Minibinder variants against RegX3

A helical tyrosine, with a histidine and several arginines nearby, marked the binding site on RegX3, an OmpR-family two-component response regulator from Paenibacillus. All structures and effects on binding were computed rather than measured, with each outcome resting on a structure prediction model's assessment of the interface.

Target sequence: MDILSTKPIILDNHCYIDIDQSILMKNGLPFSLSRLELRLLQRLAYNLDETVPLLSIYKFMWLSEENIDLHLLYVYINRVRKKIEDHPRKPRFIISVRGTGYMLRSYSSEKS

Starting minibinder, 63 residues: NEILDMAKALADVFDVDMAIAYGFLLEYPDEGMFKKAVKLLSKDDGKDFDEMYEKALKKLKEQ

Here is the predicted structure of the unmutated complex.
Amino acid sequence: MDILSTKPIILDNHCYIDIDQSILMKNGLPFSLSRLELRLLQRLAYNLDETVPLLSIYKFMWLSEENIDLHLLYVYINRVRKKIEDHPRKPRFIISVRGTGYMLRSYSSEKS
Amino acid sequence: NEILDMAKALADVFDVDMAIAYGFLLEYPDEGMFKKAVKLLSKDDGKDFDEMYEKALKKLKEQ
């Protein structure tokens, strides 16, 4: 049951997410994550390095939403990218897969 | 919705994803938002604004 895991989400040697504290640690600096920002990252991390369909991300973030508004999802992706990416206009952690959805990439190798 | 259509046009013409396109559009959420987003994206890509604006408007009208 990995979706309920509280283990940190490791993205690279300088970037990880502390789920219990809702904090992104990037280059030694803490950034707070809102509830929805954390849920976005948790959903993507459940299938780390795999594409997650837009609808699956949306449903996890907003649970039981009857009127789906994908603009909200794009707004939150942009907000999280501003915190996590070195260059939000050239993302390397939160990658779009055209026509399908988004993927959270990890660059954490065994020895680096 | 009009903002969604604008985002699709920008994403296609500038080869950026929808979240990036929304980010540029919502930087200046006013009547000139589309033109301003094209201006910012053109500058970021090192492209001619007039040329890119014509392409973006054409793409927007196709939708």

At the start, the binder's second helix laid M18, A19 and Y22 against that tyrosine, Y74. Binder D17 paired with target R81, while binder I20, F24 and D44 gathered around target R89. All mutations were in the binder, each made on the best design so far.

1. D17→Q with I20→R reduced predicted binding. Glutamine removed the loop charge that had paired with target R81, and arginine put a positive charge where I20 had met target R89. Both plausibly suited this basic patch poorly, but the variant could not be placed reliably.

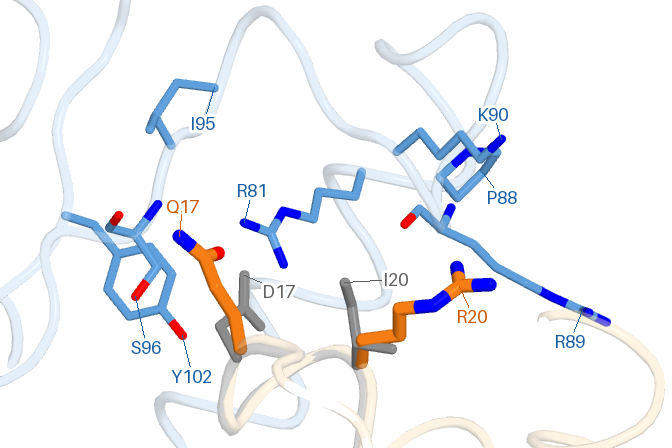
D17→Q and I20→R overlaid on the earlier pose near target R81 and R89, with old side chains gray, new ones orange and target residues blue. Dashes in these pictures mark polar contacts in a single prediction; a bond that most other predictions lack is treated as absent in the text.

2. M18→Y with D44→Y was computed to be unfavorable. Methionine had rested on target Y74, and the third-helix aspartate had formed a salt bridge with target R89. No dependable pose emerged, so added bulk and lost charge were only possible causes.

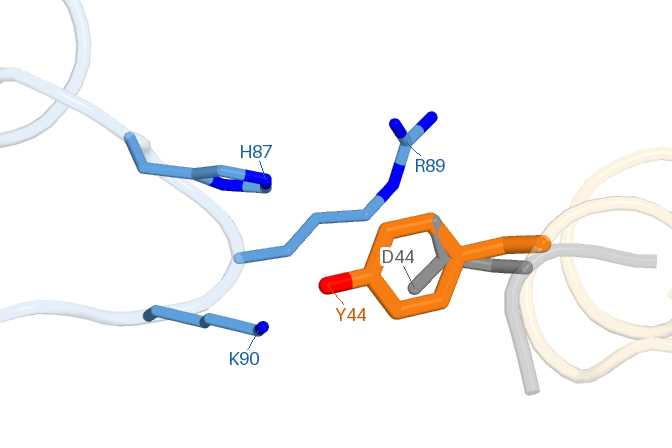
D44→Y beside target H87, R89 and K90.

3. With D17→H and M18→W, computed binding went down. Histidine was probably a poor substitute for an acid beside target R81, and tryptophan may have crowded target Y74. The new contacts remained uncertain.

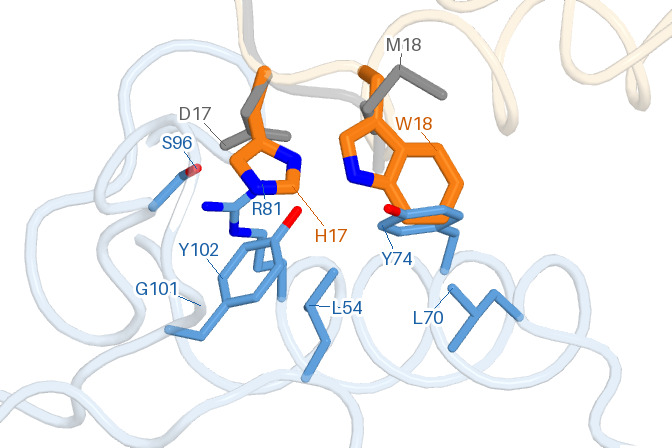
D17→H and M18→W on the earlier pose, near target Y74, R81 and S96.

4. I3→L with M33→I was expected to reduce affinity. Neither original residue, in the first and third helices respectively, had touched the target consistently, and the variant's placement was unclear. The contacts did not explain this loss.

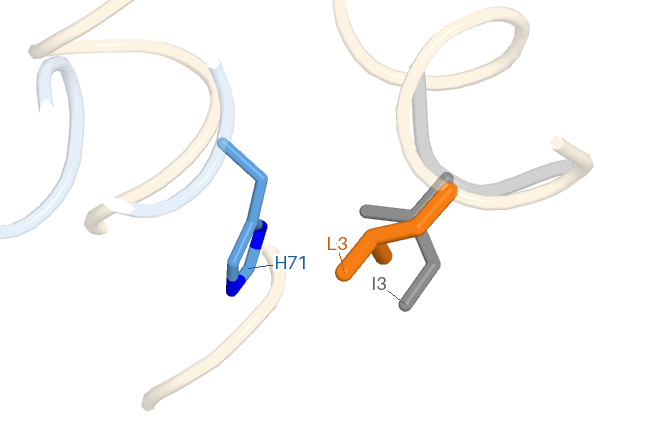
I3→L near target H71.

5. A19→K and F24→K lowered predicted binding. Alanine had nestled against target Y74 and I77, and phenylalanine against target R89. Two long, positive side chains may have brought crowding and repulsion, although there was no reliable pose to check.

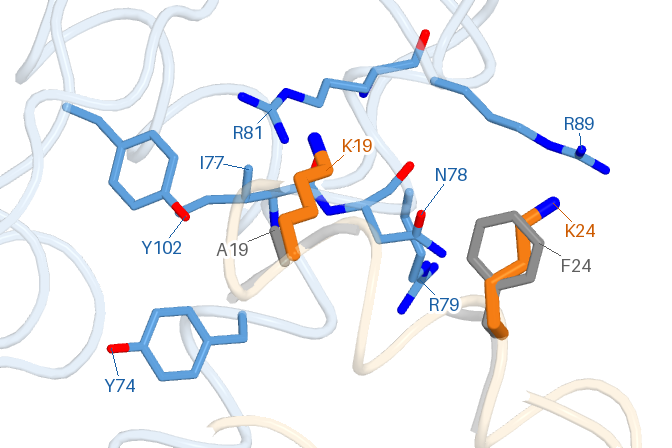
A19→K and F24→K on the earlier pose, with target Y74, I77 and R89.

6. Computed binding fell with D17→Y and L26→M. Binder L26 had only grazed target V75, whereas D17 had supplied the salt bridge to target R81. The pose was uncertain, but lost charge was again a candidate cause. The starting sequence remained the best design so far.

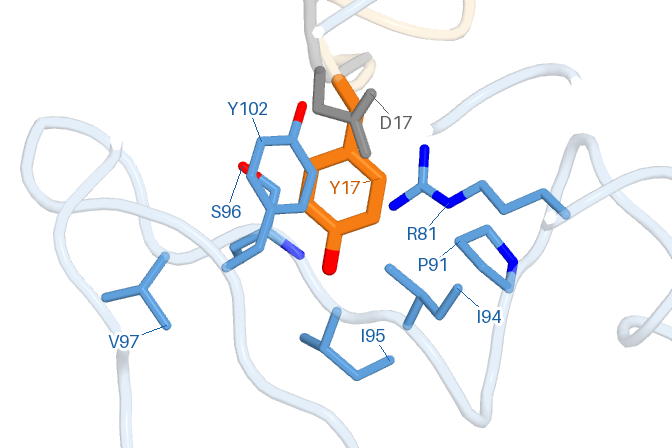
D17→Y on the earlier pose, near target R81, S96 and Y102.

7. Y22→H alone greatly improved predicted binding and was carried forward. Histidine kept the packing against target H71 and Y74 and added a hydrogen bond to H71. Elsewhere, binder L4 reached target Y74, binder D12 paired with target R98, and binder D17 hydrogen-bonded to target Y102. The smaller ring may have let the whole binder settle more snugly.

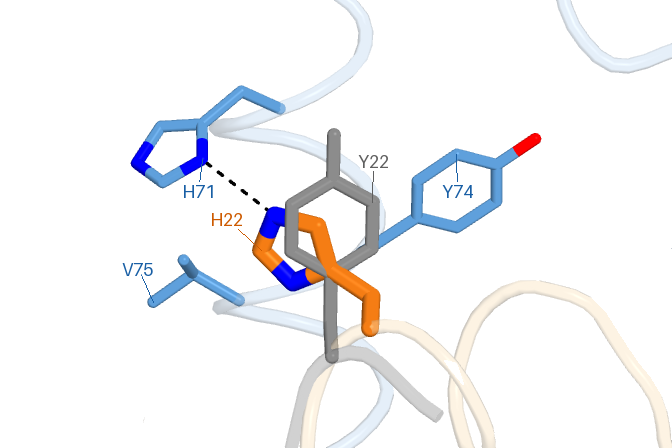
Y22→H among target H71, Y74 and V75.

8. A19→S with H22→Y was computed to be strongly unfavorable. This undid the histidine substitution and put a hydroxyl where alanine had met target Y74 and I77, leaving no trustworthy pose. The reversal could have sufficed, so serine's own effect was unknown.

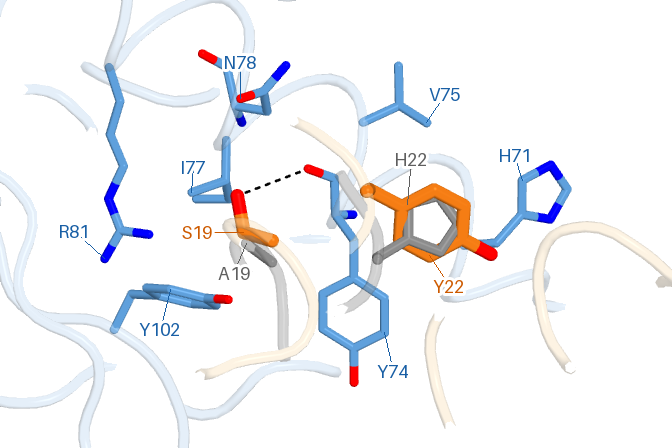
A19→S and H22→Y with target H71, Y74 and I77.

9. D12→P sent computed binding sharply down. The first-helix aspartate had formed a salt bridge with target R98. Proline, lacking both the charge and a backbone amide hydrogen, may have cost that pairing and distorted the helix, though the resulting arrangement was unresolved.

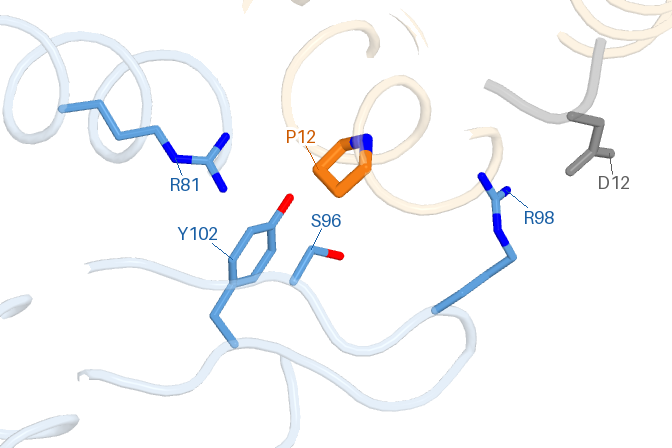
D12→P on the earlier pose, near target R98.

10. M18→I with A19→F was expected to reduce affinity greatly. Both original residues had leaned on target Y74, and A19's backbone had hydrogen-bonded to target N78 and Y102. A phenyl ring probably could not fit so close in, but the complex was poorly defined and isoleucine may have contributed.

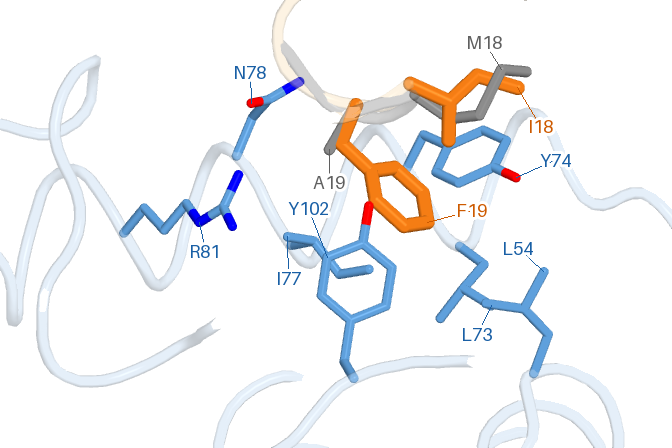
M18→I and A19→F on the earlier pose, with target Y74, I77 and Y102.

11. Predicted binding was reduced by D15→A with I20→G. The binder loop lost a salt bridge to target R98, and glycine gave up the packing on target R89, only brushing N78 and R81. Target Y102 gained packing from binder A19 but lost its hydrogen bond to binder D17. Glycine may also have loosened the helix.

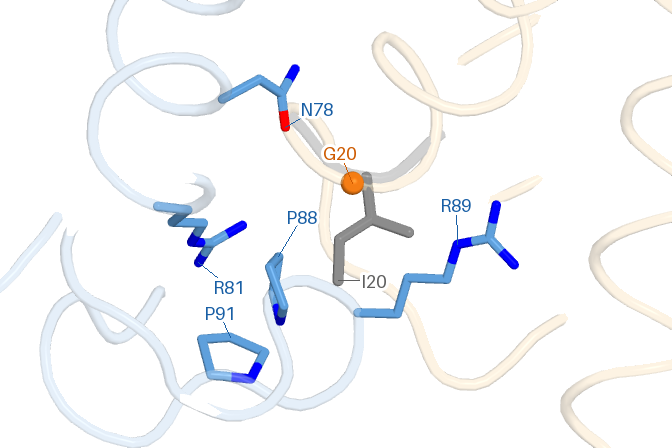
I20→G near target N78, R81 and R89.

12. With A11→S and D44→S, computed binding went up, and both were kept. Where alanine had scarcely reached target R98, the first-helix serine made hydrogen bonds to it, one involving backbone. Binder S44 lost the salt bridge to target R89. The new bonds may have outweighed that loss, but neither mutation was tested alone.

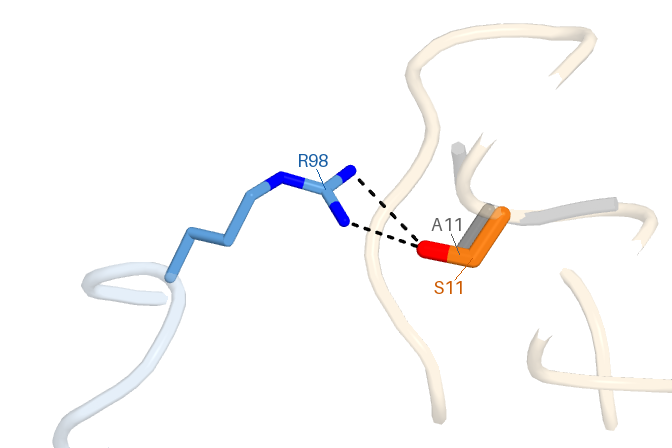
A11→S beside target R98.

13. I20→A with L26→H markedly reduced predicted binding. Isoleucine had rested against target R89, and leucine by now against target H71. Alanine merely skimmed target N78 and R81, and histidine hardly met H71, suggesting that the second helix had lost useful nonpolar packing.

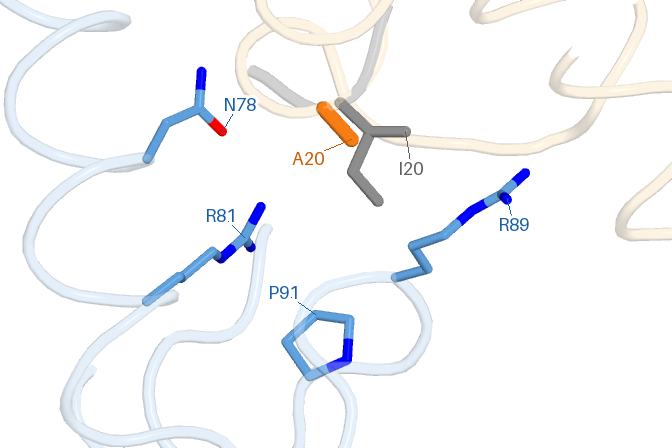
I20→A near target N78, R81 and R89.

14. A19→Y with H22→Q was computed to be highly unfavorable. Tyrosine added bulk where alanine had fitted against target Y74 and I77, while glutamine removed the ring beside target H71 and Y74. Either could have spoiled the fit, and no convincing pose was found.

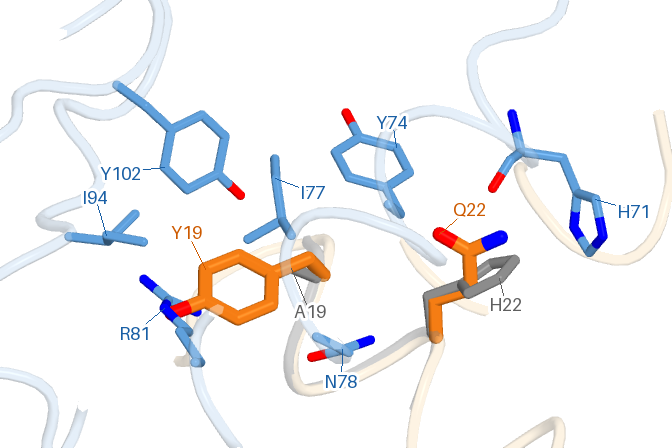
A19→Y and H22→Q on the earlier pose, with target H71, Y74 and I77.

15. Computed binding dropped steeply with V13→A and H22→Y. Binder position 13 had no lasting target contact in either form. Tyrosine retained the hydrogen bond to target H71 and extended its packing to target V75, yet binder S11 lost its backbone hydrogen bond to target R98. Histidine's advantage thus seemed to lie in overall fit more than in the H71 bond, although losing valine could also have disturbed the fold.

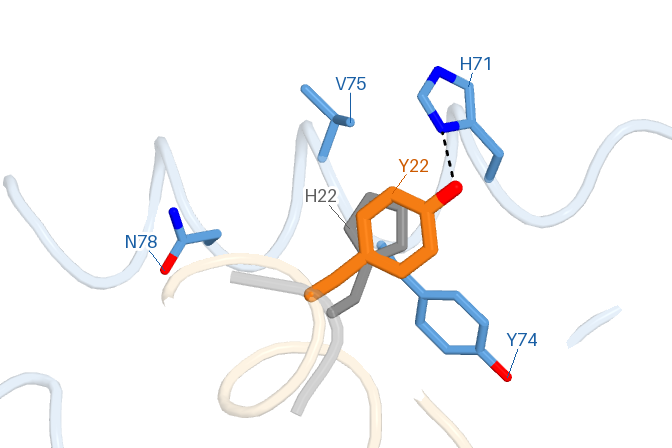
H22→Y among target H71, Y74, V75 and N78.

16. F24→V with S44→D was expected to enhance affinity, and the pair was carried forward. Valine largely gave up phenylalanine's packing on target R89, while aspartate restored the salt bridge to it. Binder N1 and I3 also came against target H71, with N1 forming a hydrogen bond. Charge pairing and a shift in seating may both have helped, but the mutations' shares could not be separated.

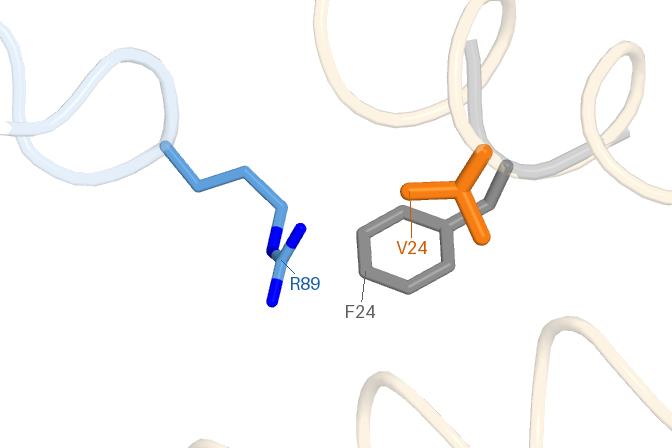
F24→V beside target R89.

17. A19→R with L26→V left predicted binding much reduced. Leucine had been only lightly touching target V75, whereas alanine had sat close against target Y74 and I77. No pose was secure, but crowding by arginine would fit the other large substitutions at binder position 19.

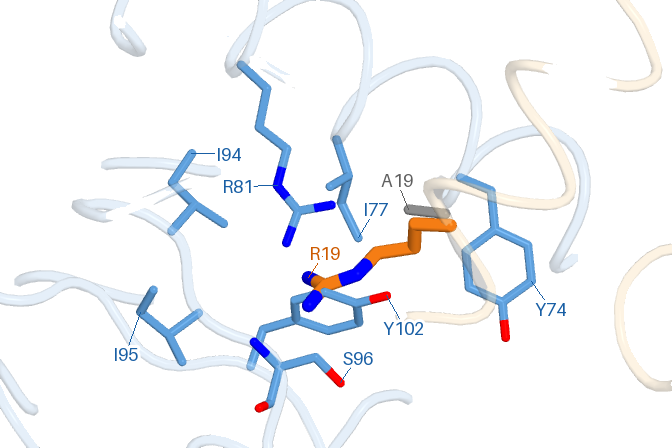
A19→R on the earlier pose, near target Y74, I77, R81 and Y102.

18. G23→T with L40→Y was computed to be very unfavorable. Threonine pressed on target N78, which glycine had just grazed, and binder A19 lost its backbone hydrogen bond to that residue. In the third helix, tyrosine lost leucine's contact with target R89. Threonine may have wedged the surfaces apart, though either mutation could have been responsible.

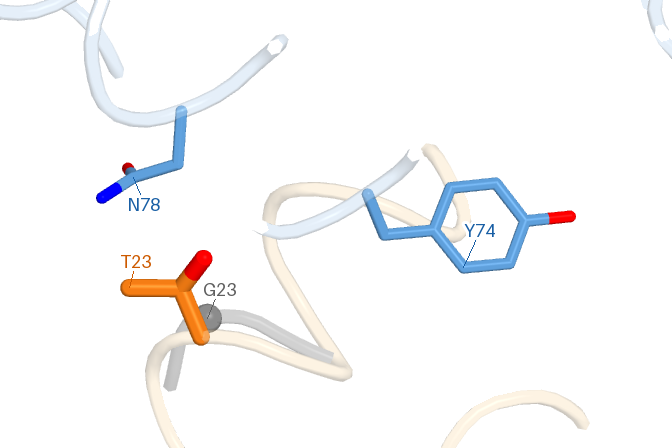
G23→T beside target Y74 and N78.

The best design overall came from step 16. It differed from the start by A11→S, Y22→H and F24→V, and its predicted binding was far better, with a confidently modelled interface.

Final sequence: NEILDMAKALSDVFDVDMAIAHGVLLEYPDEGMFKKAVKLLSKDDGKDFDEMYEKALKKLKEQ

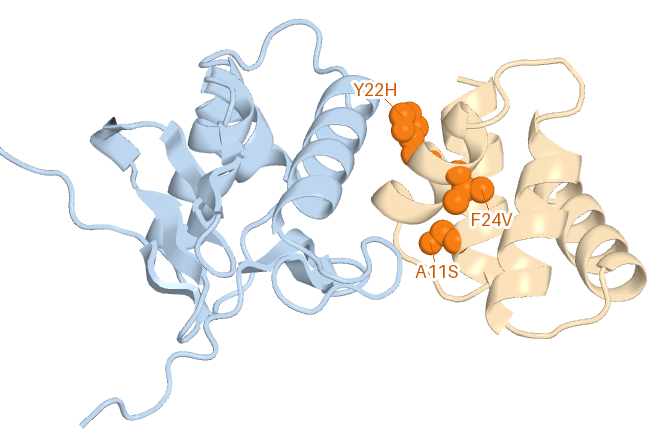
The final complex, with the target pale blue, the binder pale orange and the side chains changed by A11→S, Y22→H and F24→V as orange spheres.

The predictions favored compact side chains against the target helix bearing H71, Y74, I77 and N78. Histidine over tyrosine at binder position 22 was the clearest preference, accompanied by methionine at 18, alanine at 19 and glycine at 23. Around this center they favored acids facing basic residues: binder D12, D17 and D44 paired with target R98, R81 and R89 respectively, and the untested binder E27 with target K82. Aliphatic binder residues I20 and L40 supplied packing against target R89. Support for binder S11 and V24 was less direct, since each arrived with another mutation and neither was among the final design's main contacts.

The changes to avoid, by these predictions, were proline at binder position 12, bulk at 19 or 23, loss of the acid at 17, and a tiny or positive side chain at 20. Of these, only the proline was tested alone; the rest were inferred from paired mutations.